Substitutions in a minibinder against a clostridial metallo-endopeptidase

The target is an ImmA/IrrE family metallo-endopeptidase from Clostridium, possibly a single domain of it. Its site is a largely hydrophobic, helical surface bordered by a strand and loops.

Target sequence: MLNHINILGINYKIKYLNDLIERENLYGEIDYHKQTIRIDESMRRDRKVRTLIHEILHGIMESLGYNDINCDEEKIQNISNALYLLLENNPKLLSLFSLR

The starting binder had 76 residues: MEDAYRRFTARDAEIFARFLEEFVAVKERSRTPEEALRNTRFYEELQRRPGFPEEDVLAFVRAFIELTRILRRLDQ

Backbone model:
Amino acid sequence: MLNHINILGINYKIKYLNDLIERENLYGEIDYHKQTIRIDESMRRDRKVRTLIHEILHGIMESLGYNDINCDEEKIQNISNALYLLLENNPKLLSLFSLR
Amino acid sequence: MEDAYRRFTARDAEIFARFLEEFVAVKERSRTPEEALRNTRFYEELQRRPGFPEEDVLAFVRAFIELTRILRRLDQ
């Protein structure tokens, strides 16, 4: 699985943790100051990818200054789901889905 | 949460894919992303999407561009 990512010039370390859902009620989390993304390890691969896209979207929105959107988890969820479906239906745009 | 996921359909993805291809081309000759967005043929159709007023559509487009940049770097 992917262990680091650069979002608009900022490097994030990706940590896969057991029990993140159970202990913290989180599928995933981004920390802009620590530059970390945490993902629950127990999820299936496709759920991990969708969760990672969700956190990456938070990172993008933070860097672009879309603060109202970034604080609205329903909008972030809707946009991330749309991005996932768009890329799934257009595999030439994204090799990540083809590497499942 | 999954209900919101089901509201964006495969048909919507087809429309957005054509829009995004157009937006990328128009953006190359535009001064701002707002100008590029408003000069696409699909602009009015996209504004009618629930949860996607003009600002949200622009944010979506910028997010798509940055996400694909990230993913292309990973394939190198």
């Amino acid at each position: 699985m992917l262990n680091h990512i650069n979002i608009l010039g900022i490097n994030y370390k990706i940590k896969y943790l057991n029990d993140l859902i159970e202990r913290e009620n989180l599928y995933g989390e981004i920390d802009y100051h620590k530059q970390t993304i945490r993902i629950d390890e127990s999820m299936r691969r496709d759920r991990k990818v969708r969760t990672l896209i969700h956190e990456i979207l938070h990172g993008i929105m933070e860097s672009l200054g879309y603060n109202d959107i970034n604080c609205d988890e329903e909008k972030i969820q809707n946009i991330s789901n749309a991005l996932y479906l768009l890329l799934e239906n257009n595999p030439k745009l994204l090799s990540l889905f083809s590497l499942r | 949460m999954e209900d919101a996921y089901r509201r964006f359909t495969a048909r919507d993805a087809e429309i957005f894919a054509r829009f995004l291809e157009e937006f990328v081309a128009v953006k190359e000759r535009s001064r701002t992303p707002e100008e590029a967005l408003r000069n696409t043929r699909f602009y009015e159709e996209l504004q009618r999407r629930p949860g996607f007023p003009e600002e949200d559509v622009l944010a979506f487009v910028r997010a798509f561009i940055e996400l694909t940049r990230i993913l292309r770097r990973l394939d190198q």

Binder helix 4 lay across target I60, M61, I79, L83 and L87, while helix 1 met target L85, L86 and N90. All structures and outcomes here were computed, and none was measured. Each variant was made from, and compared with, the best design so far, called the incumbent. Residues belong to the binder unless marked as the target's.

1. Y5->F was predicted to be advantageous and became the incumbent. In its loop, the tyrosine had made no steady contact, whereas phenylalanine packed against target N78 and I79. Removing the hydroxyl probably let the ring settle against a partly nonpolar surface.

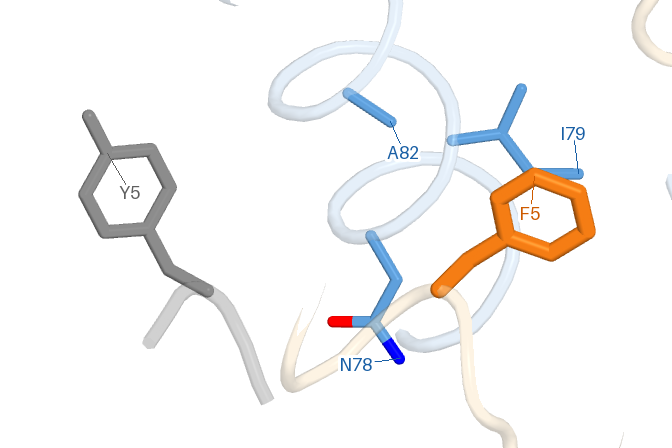
Y5->F beside target N78, I79 and A82, with the old binder overlaid on the new pose, the old side chain gray, the new orange and target residues blue. Throughout, dashed lines are the polar contacts of just the one model drawn; the description keeps to bonds found in a majority of the models.

2. A17->G/F64->Y/I65->F/L71->I was far less likely to bind, by the model. The binder shifted, and the helix 4 replacements all lost steady contact, including the hold F64 had on target L83, L86, L87, L93 and F97. A hydroxyl may be unwelcome in so oily a patch, although these substitutions could not be judged separately.

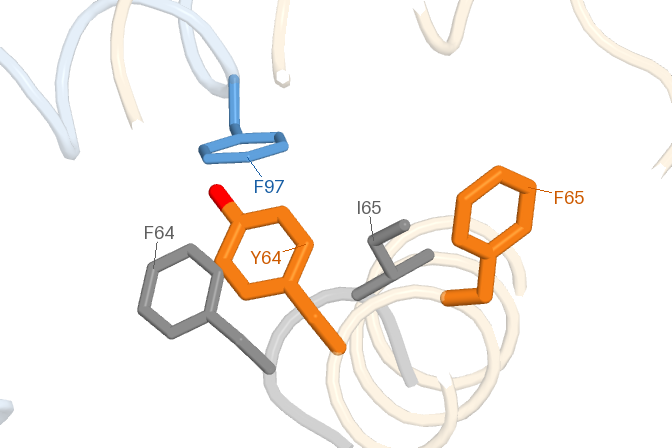
F64->Y/I65->F near target F97, with the old binder overlaid on the new pose.

3. A10->L/A17->Y/E66->N was predicted to be very damaging, and the model could not place it reliably. A17 had rested against target N90, and E66 against target L8 and I60. Enlarging two alanines that faced the target may have crowded the interface.

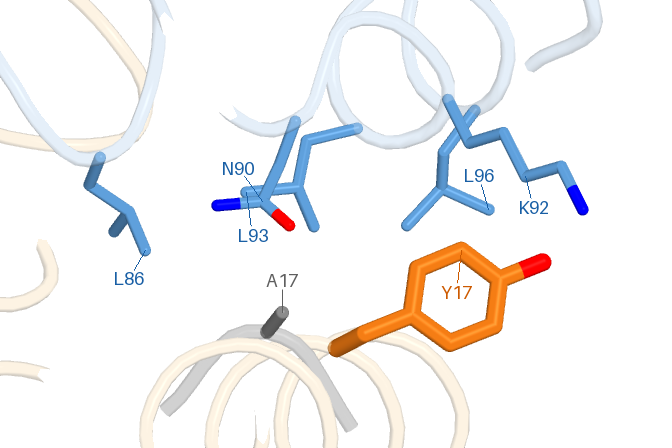
A17->Y with target L86, N90 and L93.

4. A4->S/V24->A/R73->G/L74->E was a better predicted binder and replaced the incumbent. A24 kept the valine's contacts with target L96 and F97, while E74 gave up target L2 and only brushed target L99. Elsewhere, F5, F8 and T68 gained packing on target A82, L85 and L87, respectively. The benefit may have come from this closer seating, but no one substitution could be credited.

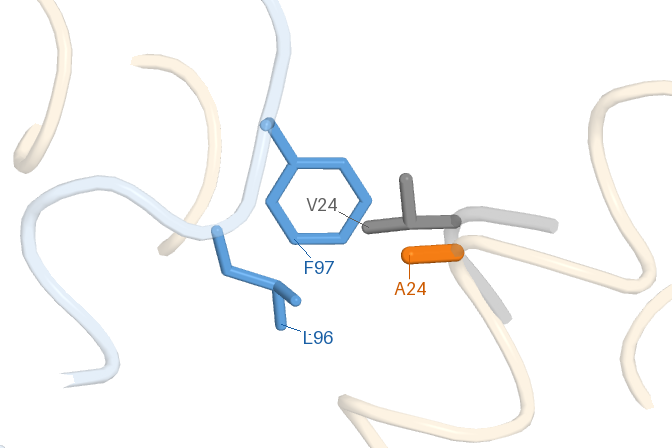
V24->A beside target L96 and F97.

5. L20->F/F60->L/E66->D gave a much poorer predicted binder. F20 reached further, to target L93 and F97, but L60 only grazed target I79, where the phenylalanine had covered target I79, A82, L83 and L86. D66 also lost the hydrogen bond to the backbone of target L8. The shorter side chains apparently fell short of their partners.

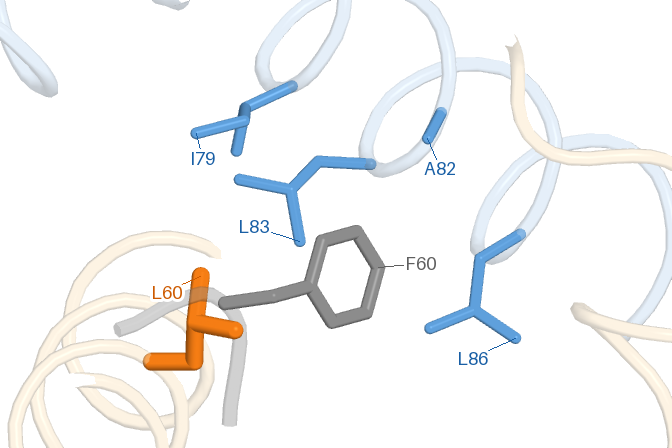
F60->L with target I79, A82, L83 and L86.

6. D3->N/F60->M/A63->M/I65->V was predicted to be very harmful. M63 packed on target L57, M61 and I79, and N3 removed a like-charge approach to target D72. However, M60 retained only target I79, suggesting that a flexible chain was a poor replacement for the broad ring.

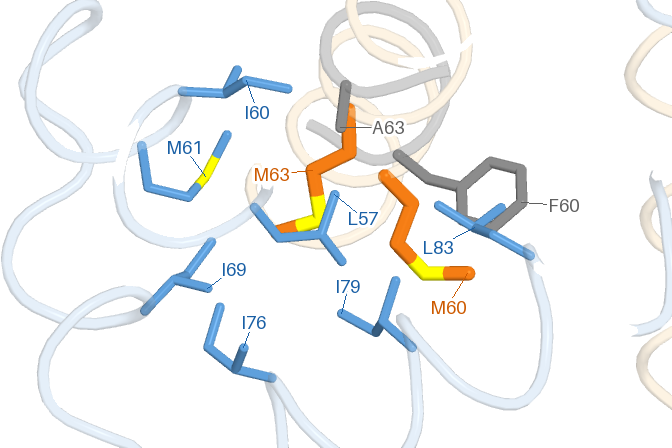
A63->M/F60->M among target L57, M61, I79 and L83.

7. The model found R6->A/F8->V/A59->V/A63->W far less likely to bind and gave it no dependable pose. The variant removed the arginine that paired with target E74 and the ring that lay on target A82 and L85. Tryptophan may also have been too large for the space beside target L57, I60 and M61.

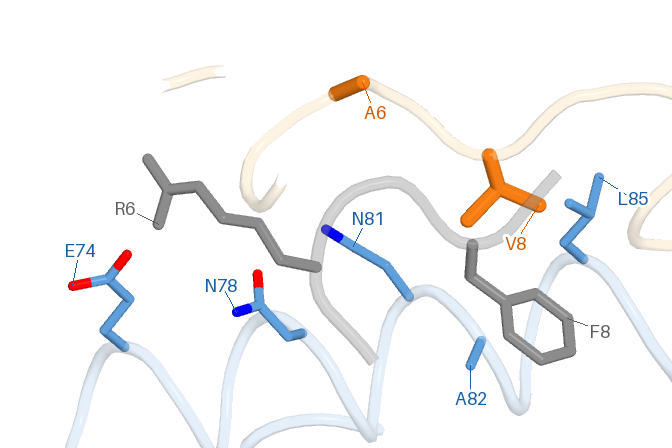
F8->V/R6->A laid onto the earlier pose, near target E74, A82 and L85.

8. R7->P was predicted to be tolerated, with no clear gain, so the incumbent stayed. Unlike the arginine, proline packed on target N78, and the backbone of F5 formed a hydrogen bond to that residue. The R6 salt bridge and the contact of A17 with target N90 disappeared, so gains and losses perhaps cancelled.

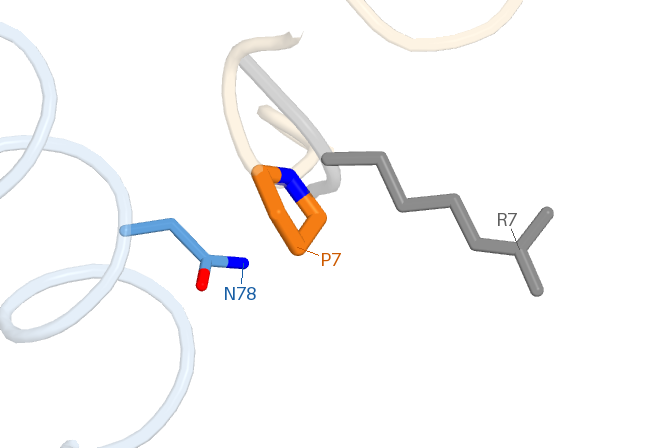
R7->P beside target N78.

9. A17->K/K27->E/F64->W was a poorer predicted binder. W64 kept the phenylalanine's leucine partners but lost target F97, as did A24 and I65, and K17 no longer packed on target N90. The larger ring may have disturbed the fit around target F97, though it was not tested alone.

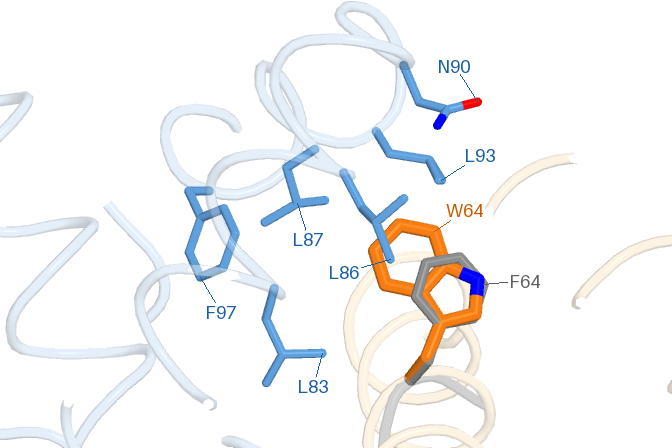
F64->W among target L83, L86, L87, L93 and F97.

10. R6->H/L58->Y/A63->V was predicted to be strongly damaging. V63 packed more fully on target L57, I60 and M61, but H6 lost the salt bridge to target E74. The D56 salt bridge to target K75 also went, as did packing by A59 and R62. Added bulk at position 63 may have lifted the neighboring part of helix 4.

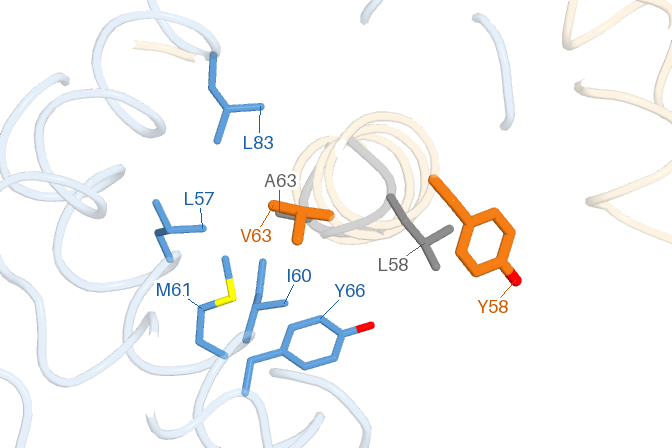
A63->V/L58->Y near target L57, I60, M61 and Y66.

11. With R6->S/A17->M/E21->L, the design was much less likely to bind, by the model. M17 and L21 both packed on target L86, but the salt bridges from R6 to target E74 and from E21 to target K92 were gone. The binder moved, and F5 lost its packing. New hydrophobic contact seemingly did not make up for these losses.

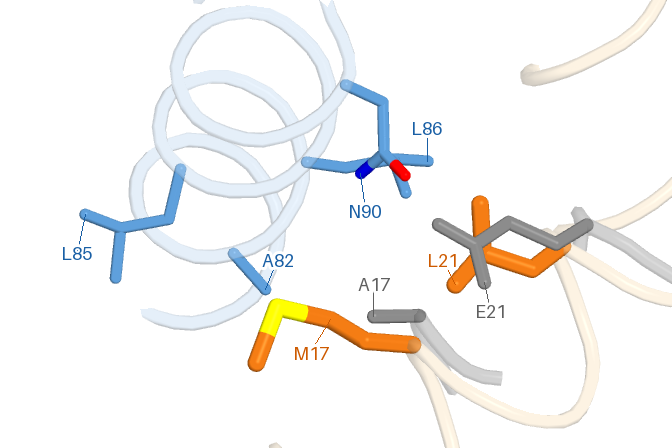
A17->M/E21->L near target L86 and N90, with the old binder overlaid on the new pose.

12. S4->Y/A17->V/I70->M was a far poorer predicted binder, with no trustworthy placement. I70 had fitted against target I5, I7 and I56, where its branched shape may have mattered. Either of the other substitutions, which enlarged small residues close to the target, could also have been responsible.

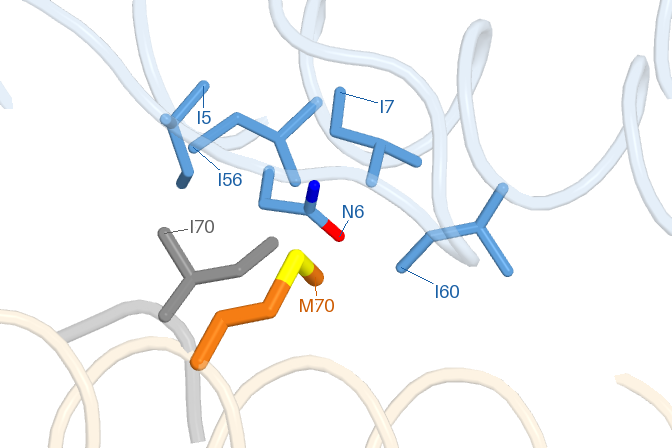
I70->M with target I5, I7 and I56.

13. F5->W/A13->L/I70->Y/D75->Y was predicted to be severely harmful, and its pose was uncertain. Every replacement added bulk, including where F5 had met target I79, A13 target L86, and I70 the target's strand. Crowding was a plausible cause.

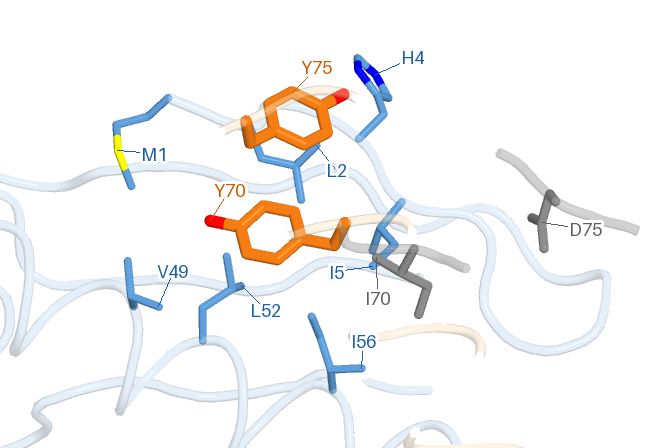
I70->Y/D75->Y near target L2, I5 and I56.

14. F5->Y/F60->Q/E66->D left the design far less likely to bind, by the model, and without a credible pose. It undid the helpful first substitution and shortened the glutamate that reached the backbone of target L8. It also put a polar amide where F60 had met nonpolar side chains, which was probably costly.

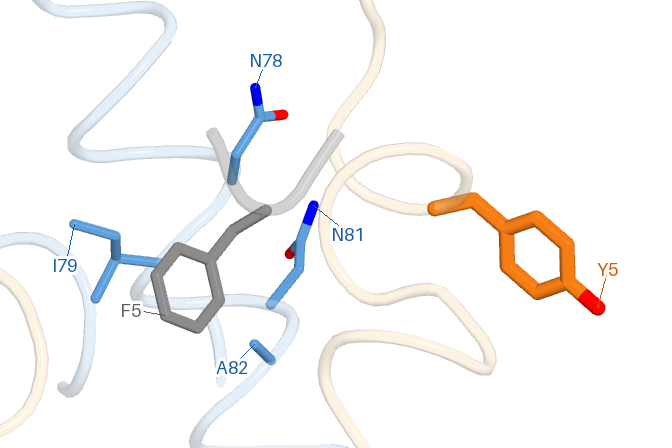
F5->Y laid onto the earlier pose, beside target N78, I79 and A82.

15. L58->V/F64->L/I65->V/T68->I was predicted to be highly damaging, and no reliable complex emerged. F64 and I65 had both touched target F97, and T68 had packed on target L87 and L94. The replacements were all hydrophobic, which suggested that shape mattered as well as nonpolar character.

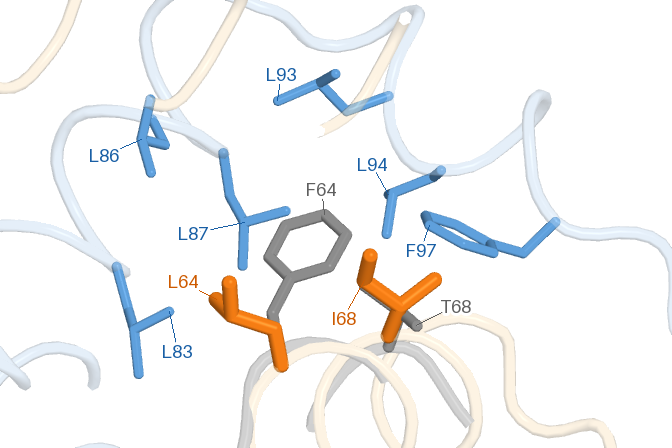
F64->L/T68->I among target L83, L87, L94 and F97.

16. L20->R produced a much poorer predicted binder that the model could not dock with confidence. The leucine had packed on target L86. Arginine probably brought a charge into a nonpolar environment, with target K92 nearby offering only like charge.

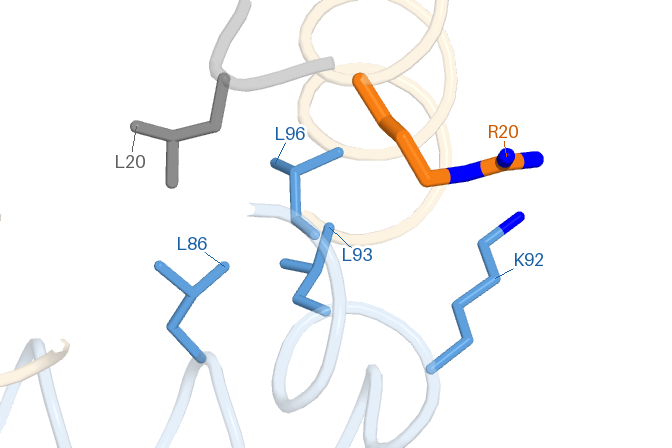
L20->R laid onto the earlier pose, near target L86, K92, L93 and L96.

17. A17->L/E55->W/F60->W/T68->I was predicted to be very harmful and yielded no convincing pose. E55 had only skimmed target Y66, but the other positions were already packed against the target. Larger side chains there, including tryptophan in place of F60, may not have fitted.

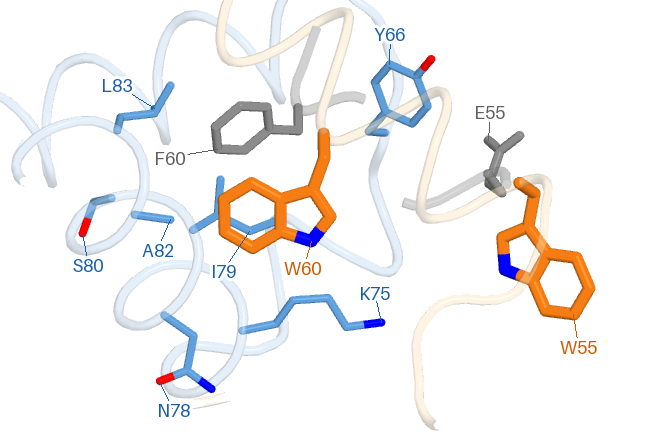
F60->W/E55->W laid onto the earlier pose, near target Y66, I79, A82 and L83.

18. R62->K/R72->L/Q76->N was predicted to be helpful and became the incumbent. K62 preserved packing on target L64 and Y66 and the hydrogen bond to the latter. L72 gave up a hydrogen bond to the backbone of target L94 but packed on target L94 and S98. N76 and R69 gained contact with target L99, and R69 bonded to the backbone of target F97. A closer fit to this target loop may have outweighed the loss of the R6 salt bridge.

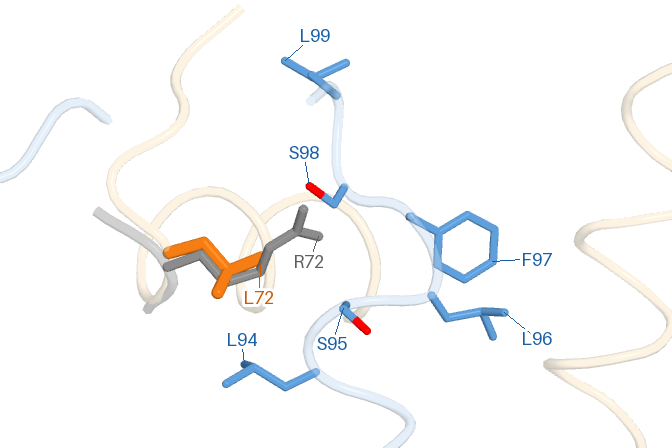
R72->L beside target L94, S95 and S98.

19. L58->W/I65->Y/E74->W was far less likely to bind, by the model, and its position could not be settled. Binder E74 had by then been hydrogen-bonded to target S98 and the backbone of target L99, a role tryptophan was unlikely to fill. Replacing I65 may also have upset packing on target F97.

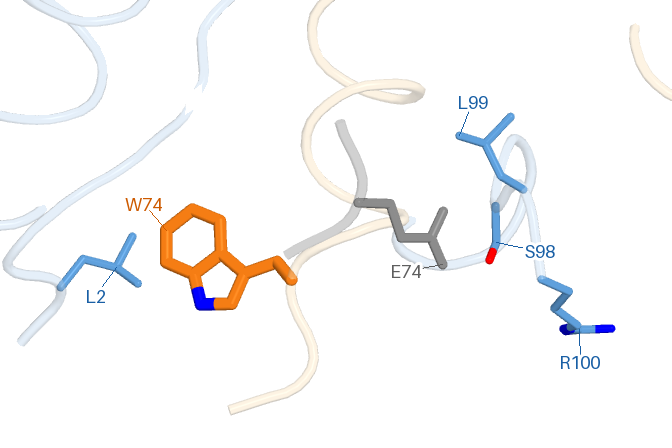
E74->W laid onto the earlier pose, near target S98, L99 and R100.

The best design was variant 18, a far better predicted binder than the start, with a confidently modelled interface. It carried Y5->F, A4->S/V24->A/R73->G/L74->E and R62->K/R72->L/Q76->N.

Final sequence: MEDSFRRFTARDAEIFARFLEEFAAVKERSRTPEEALRNTRFYEELQRRPGFPEEDVLAFVKAFIELTRILLGEDN

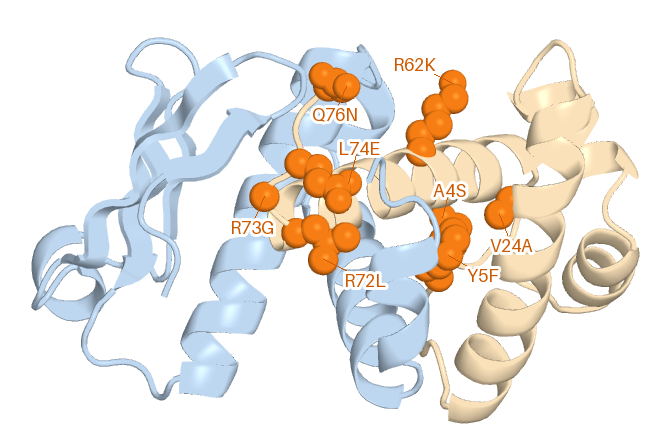
The final complex, with the target pale blue, the binder pale orange and side chains that differ from the start shown as orange spheres.

The predictions favored a closely fitted hydrophobic core: F60 on target I79, A82, L83 and L86, F64 on the target's leucine patch and F97, and I70 against target I5 and I7. Phenylalanine over tyrosine at position 5, and leucine over arginine at 20, had the most direct support, because these were tested singly. Around the core, the favored designs kept alanine at 13, 17 and 63, and polar partners at the rim: E21 for target K92, D56 for target K75, a basic residue at 62 for target Y66, and R69 and E74 for the target's terminal loop. Although the evidence came mostly from combined substitutions, the predictions argued against replacing the core phenylalanines, enlarging those alanines, or putting charge into the nonpolar core.